The target is large ribosomal subunit protein eL31 from Dictyostelium discoideum.

Target sequence: MSSSEAVTREYTINLHKRLYGTTFKDRAPKAVKQVKLFAQKIMGTKDVRIDNKLNKFLWSQGIKNVPHRVRVTLSRKRNEDENATEKLYTVASLVIVKSFKGLQTKKVADN

Starting nanobody, numbered sequentially along the chain: EVQLVESGGGVVQPGGSLRLSCAASGFTVDTLPSYWYRQAAGIERELIAAIYPGGRTEYVDSVKGRFTISRDNSENTMYLQMNSLRAEDTGLYYCATLLIDRYGGYSKYWGQGTLVTVSS

In silico complex, binder last:
Amino acid sequence: MSSSEAVTREYTINLHKRLYGTTFKDRAPKAVKQVKLFAQKIMGTKDVRIDNKLNKFLWSQGIKNVPHRVRVTLSRKRNEDENATEKLYTVASLVIVKSFKGLQTKKVADN
Amino acid sequence: EVQLVESGGGVVQPGGSLRLSCAASGFTVDTLPSYWYRQAAGIERELIAAIYPGGRTEYVDSVKGRFTISRDNSENTMYLQMNSLRAEDTGLYYCATLLIDRYGGYSKYWGQGTLVTVSS
């Protein structure tokens, strides 16, 4: 039986806006940090894990350049490790889109 | 614990080839950027090649077309294939990565280096 704490939602993150005013030398790792911060705020978990496909997408243009926007699925899950400091964690996964025009936040699955 | 161990350096004549290896432990090489740096005597280390998650590569102009960075995910090892070596390529070669913790902090991590000498 699913817990009410497990949710999945889909978002577009504006990386250009979130990285405004930063230098170009470190943009890829800063983009990873911004995705984690976004997910932490939205899902209420400290532990955010970036799926491999999403990670590769964020690094796809090298260290100095990042995609302006990224569409992600954020899935909050219960941590099954009894020794875990955090009871919940979130996985951020890539959603491949042709265009960001008209996309809105949506629920993908609910508990 | 993160470790990077370089190998494959040696003495080679101009025009020759060497393949450097960098065995990684404590992380998987396809999840973080991998770099090769070199340092000639009396000069600061310079970045010469990078490979990023997803496979994009970048090179400094002085090695383009001669050097190829790659990785083997099954061996958790990255490589630098060096062809058409020149005397100016002599130096200590380091592999490096950029570690990113789960909170978004990052730091650069280095190996101890392997020496390449190009001389006639």

All structures and binding effects here are computed predictions, not measurements.

Q: Would Tyr52→Ser + Pro53→Tyr compromise the binder's hold on the target?

A: Yes, the predicted hold weakens greatly. Binder Tyr52 originally rests against target Trp59, Gly62 and Ile63, and Pro53 against target Lys56 and Trp59. The mutant has no reliable placement, and neither mutation can be blamed alone.

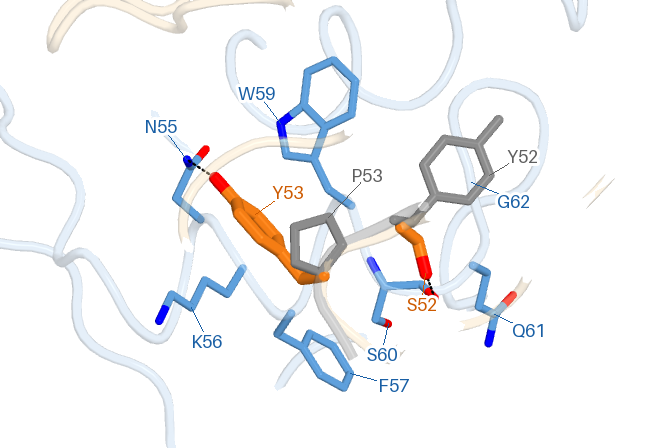
Tyr52→Ser + Pro53→Tyr near target Lys56, Trp59 and Gly62, with the old binder overlaid on the new pose, old side chains gray, new ones orange and target residues blue. Here and below, any dashes link polar atoms that lie close in one sampled model; only those that persist from model to model count as bonds in the text.

Q: Does Gly104→Tyr undermine the baseline, still the starting design?

A: No, it is predicted to keep pace, and is not adopted. Glycine only grazes target Lys33, whereas tyrosine adds packing and a backbone hydrogen bond there. Binder Tyr106 meanwhile trades target Asp26 for Lys30, so contacts shift without evident gain.

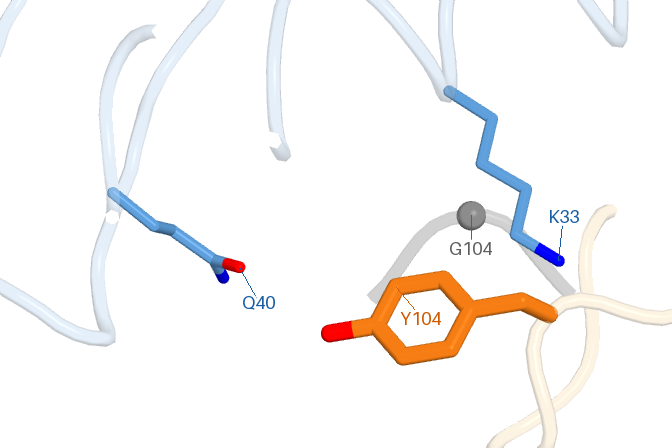
Gly104→Tyr beside target Lys33 and Gln40.

Q: Tell me whether Arg56→Gly + Arg102→Glu + Gly104→Tyr affects binding.

A: It seems to: predicted binding weakens sharply. Glycine removes the side chain lying against target Gln61, while binder Arg102 has no steady partner to lose. The new pose is too uncertain to reveal a cause.

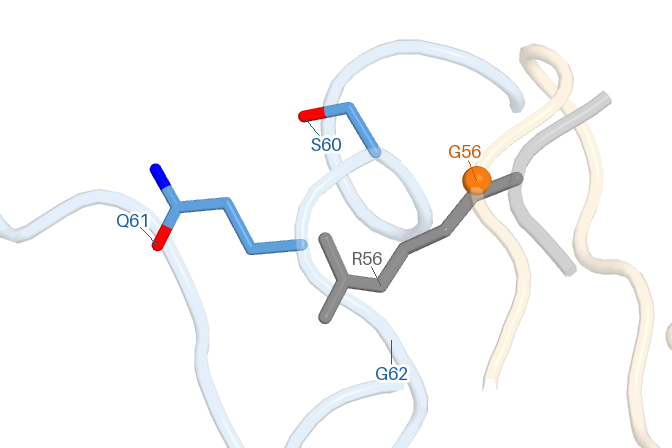
Arg56→Gly beside target Ser60, Gln61 and Gly62.

Q: Say whether Leu98→Val + Tyr106→His hurts or helps.

A: It hurts predicted binding. Binder Leu98 brushes target Pro29, Trp59 and Ile63, and Tyr106 hydrogen-bonds to target Asp26. Shorter side chains might not reach, though no dependable pose confirms this.

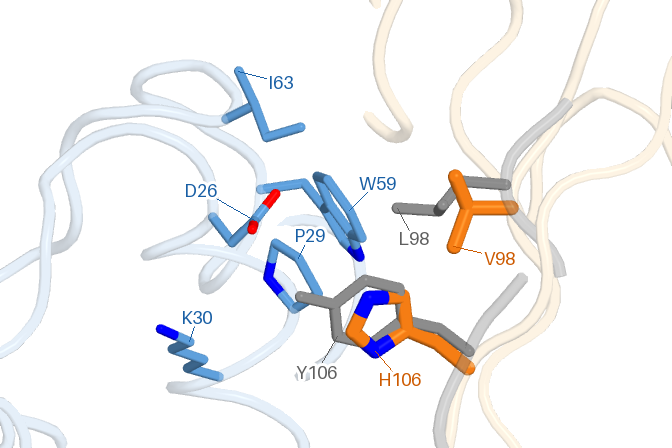
Leu98→Val + Tyr106→His with target Asp26, Pro29 and Trp59.

Q: Would Thr31→His + Pro53→Phe + Arg102→Asp loosen the binder's hold?

A: Yes, a looser hold is expected. Binder Thr31 makes a backbone hydrogen bond to target Asn55, and Pro53 lies against target Lys56 and Trp59. Bulky rings may crowd that helix, but the mutant's placement is unresolved.

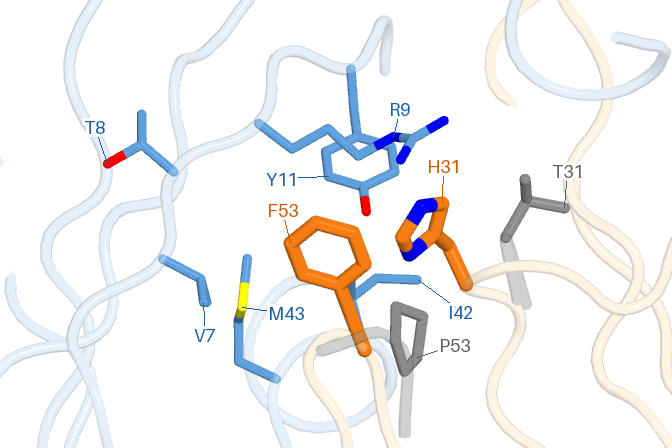
Thr31→His + Pro53→Phe near target Arg9, Tyr11 and Ile42, with the old binder overlaid on the new pose.

Q: Does Tyr52→Val undermine what the baseline does well?

A: No, it builds on it with a large predicted gain and becomes the baseline. Valine still meets target Trp59, Gly62 and Ile63. Binder Tyr35 now touches that isoleucine, binder Glu58 hydrogen-bonds to its backbone, and the binder's Ile100 backbone bonds to target Lys36, although Tyr106 leaves target Asp26 and Pro29. A compact hydrophobic side chain may let its neighbours settle closer.

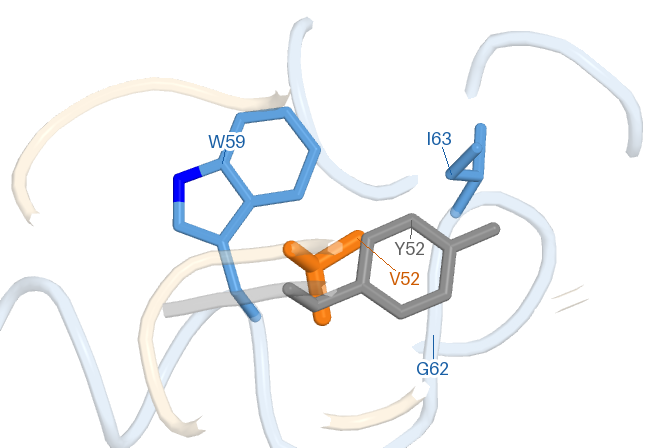
Tyr52→Val against target Trp59, Gly62 and Ile63.

Q: Tell me whether Arg102→Glu affects binding.

A: It seems to: modelled binding is far weaker. In this baseline, arginine forms a salt bridge with target Asp47 and pairs backbones with target Val48. Glutamate bridges to target Lys46 instead, and binder Ile100 loses its hydrogen bond to target Lys36 and some packing. Repulsion from the aspartate plausibly displaces the loop, so arginine stays.

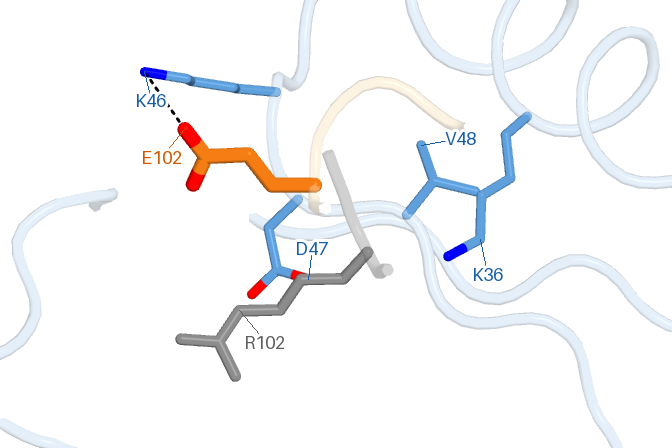
Arg102→Glu beside target Lys46, Asp47 and Val48.

Q: Say whether Pro33→Val + Ala50→Val + Val52→Trp hurts or helps.

A: It hurts badly in the prediction. The original residues all sit on or beside the patch formed by target Trp59 and Ile63. Enlarging them together may overfill the space, though no trustworthy pose emerges.

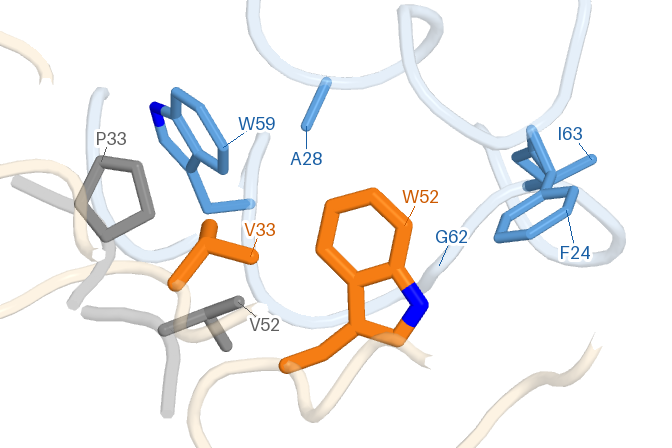
Pro33→Val + Val52→Trp with target Trp59, Gly62 and Ile63.

Q: Would Val52→Leu + Glu58→Tyr + Ile100→Leu compromise the hold?

A: Yes, the computed loss is severe. Binder Val52 and Glu58 both contact target Ile63, while Ile100 lies along the target helix from Pro29 to Lys36. Both leucines preserve hydrophobicity, so shape may matter, but the pose is uncertain and the tyrosine could equally be responsible.

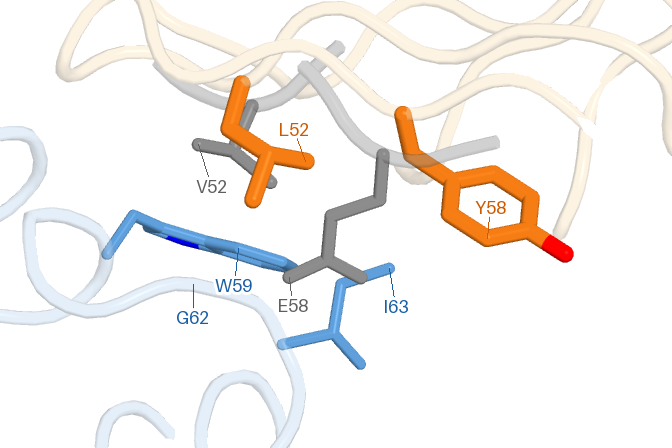
Val52→Leu + Glu58→Tyr near target Trp59, Gly62 and Ile63.

Q: Does Arg56→Asn + Leu98→Ile + Asp101→Ser undermine the baseline?

A: No, predicted binding improves, and all three carry forward. Asn56 replaces arginine's packing against target Gln61 with a hydrogen bond to the target's Ser60 backbone. Ile98 still touches target Pro29, and Ser101 keeps the backbone bond to target Lys36. The new bond may help, but this round cannot apportion credit.

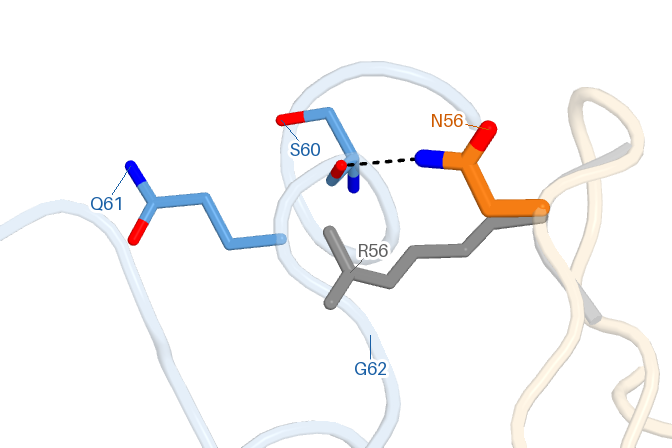
Arg56→Asn beside target Ser60, Gln61 and Gly62.

Q: Tell me whether Thr31→Leu + Ala50→Ile + Ile100→Val affects binding.

A: It seems to: predicted binding weakens. Each position keeps its target partners, respectively Asn55, Ile63, and the helix residues Val32, Lys33 and Lys36. Binder Glu58 slips off target Gly62, but the contacts do not clearly explain the decline.

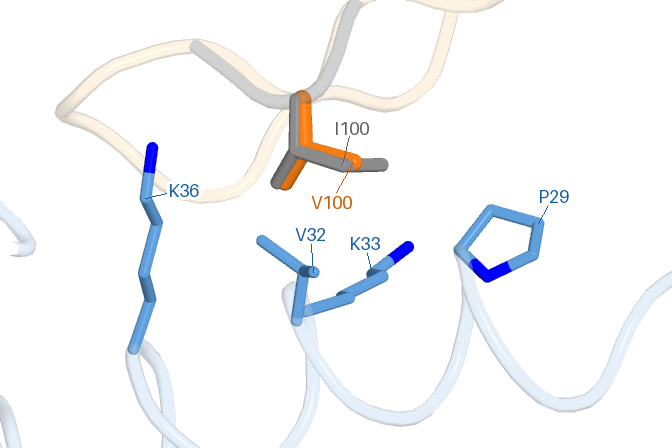
Ile100→Val with target Pro29, Val32, Lys33 and Lys36.

Q: Say whether Val52→Tyr + Asn56→Arg + Ile98→Leu hurts or helps.

A: It hurts predicted binding greatly. With these starting residues restored, the bond to target Ser60 disappears, and binder Tyr35 and Ala50 lose target Ile63. This fits the idea that tyrosine at 52 holds its neighbours away, although the other reversions may contribute.

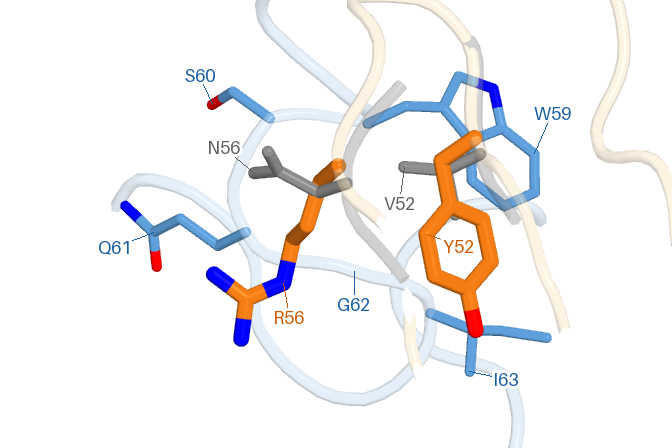
Val52→Tyr + Asn56→Arg along target Trp59 to Ile63.

Q: Would Pro33→Trp + Val52→Ser + Ile100→Glu compromise the hold?

A: Yes, a far weaker hold is expected, with no convincing pose. Binder Pro33 and Val52 normally cover target Trp59, where tryptophan may be too bulky and serine too polar. Glutamate also introduces charge where Ile100 meets the target's hydrophobic Val32.

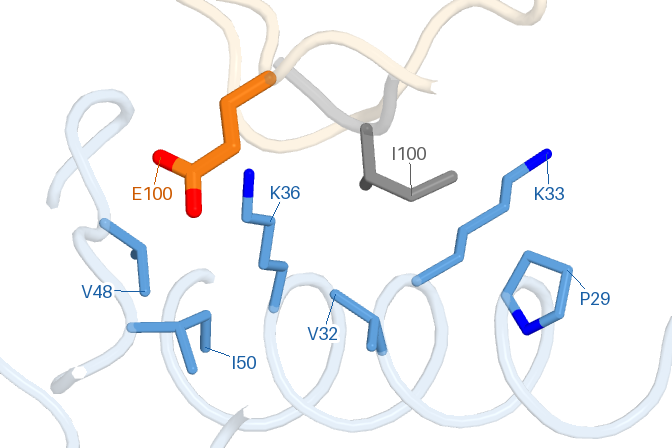
Ile100→Glu with target Val32, Lys33 and Lys36.

Q: Does Glu58→Ile + Gly104→Ser undermine the baseline?

A: Yes, heavily, according to the prediction. Ile58 touches target Ile63 but cannot reproduce glutamate's hydrogen bond to its backbone. Ser104 meets target Leu37, whereas glycine skims target Lys33 and Gln40, and binder Tyr103 loses its backbone bond to that glutamine. Either mutation could be at fault.

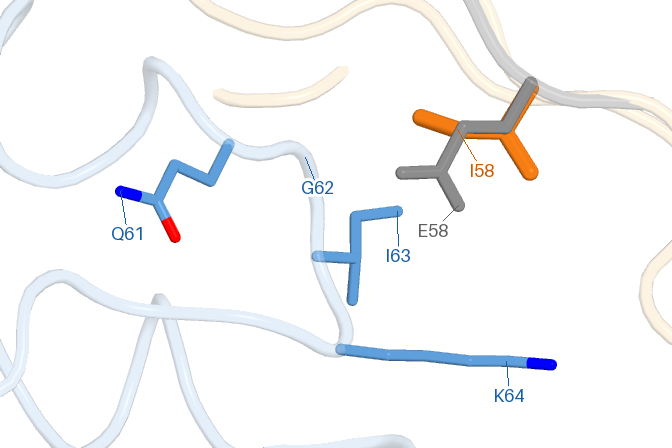
Glu58→Ile beside target Gly62, Ile63 and Lys64.

Q: Tell me whether Glu58→Asp affects binding.

A: It doesn't appear to: predicted binding is about level, and the baseline stands. The shorter acid exchanges the bond to target Ile63's backbone for a salt bridge with target Lys64, apparently an even trade.

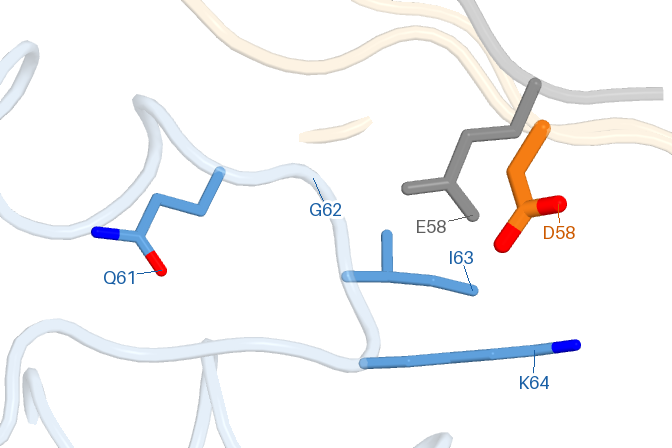
Glu58→Asp beside target Ile63 and Lys64.

Q: Say whether Glu58→Asp + Ser101→Asp + Tyr103→Arg hurts or helps.

A: Neither, by the prediction, so none is kept. Asp58 again pairs with target Lys64, and Asp101 retains the backbone bond to target Lys36. Arg103 gives up tyrosine's contact with target Asp47 and bridges to target Glu86. The added salt bridges may only repay the cost of drawing charges out of water.

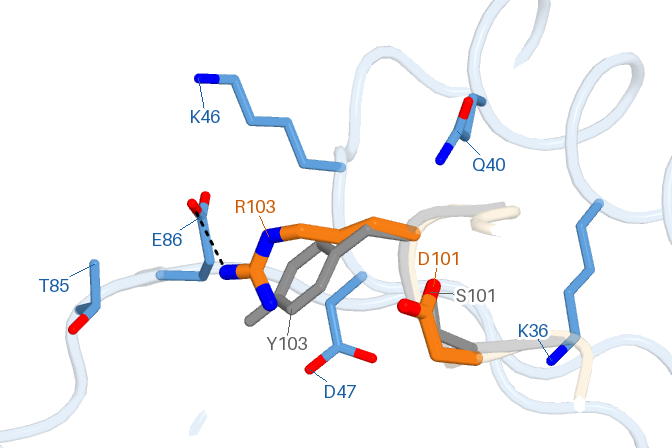
Ser101→Asp + Tyr103→Arg with target Lys36, Lys46 and Glu86.

Q: Would Tyr35→Ile + Glu58→Ser compromise the hold?

A: Unlikely; the predicted hold tightens, and both are kept. Ile35 takes over tyrosine's contact with target Ile63, while Ser58 drops glutamate's hydrogen bond and has no steady partner. Binder Pro33 gains target Ile63, Ile100 regains target Pro29, and Tyr106 bonds to target Asp26 again. Smaller side chains may allow closer seating, though neither is tested alone.

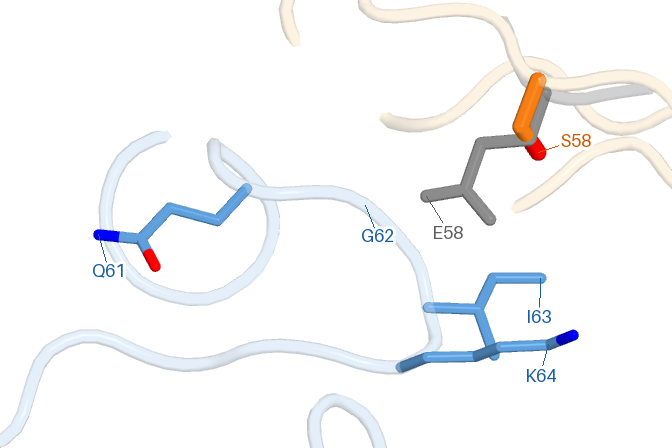
Glu58→Ser near target Gly62, Ile63 and Lys64.

Q: Which design is best overall?

A: This last baseline, predicted to bind far better than the start, carries Tyr35→Ile + Tyr52→Val + Arg56→Asn + Glu58→Ser + Leu98→Ile + Asp101→Ser.

Final sequence: EVQLVESGGGVVQPGGSLRLSCAASGFTVDTLPSIWYRQAAGIERELIAAIVPGGNTSYVDSVKGRFTISRDNSENTMYLQMNSLRAEDTGLYYCATILISRYGGYSKYWGQGTLVTVSS

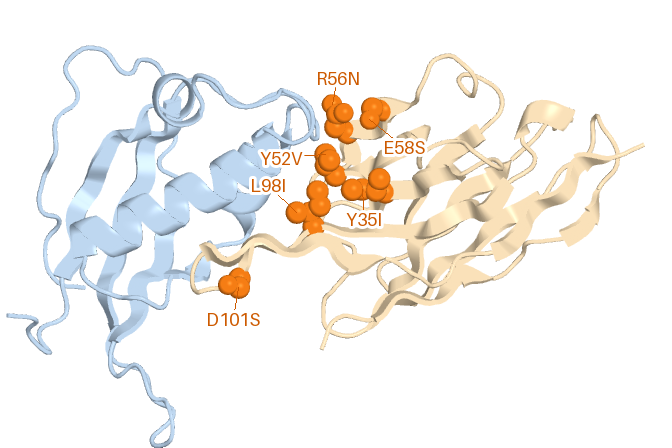
The final complex, with the target pale blue, the binder pale orange and side chains that differ from the start as orange spheres.

Q: What does this target want from a binder?

A: The predictions favor compact hydrophobic side chains around target Trp59 and Ile63: binder Pro33, Ile35, Ala50, Pro53 and especially Val52, the only gain isolated by a single mutation. Along the target helix from Pro29 to Lys36, the best design uses isoleucines at binder positions 98 and 100.

Among polar contacts, they favor binder Arg102 opposite target Asp47, despite the target's nearby Arg49. Backbone hydrogen bonds from binder Thr31 and positions 100 to 103 support the interface, as does Tyr106's bond to target Asp26. Binder position 58 accepts serine or an acid.

The predictions argue against glutamate at 102 and tyrosine at 52. Less certainly, since those mutations come in combinations, they disfavor added bulk at 33, 50 and 53, hydrophobic residues at 58, and replacing Ile100. Extra salt bridges alone bring no predicted advantage.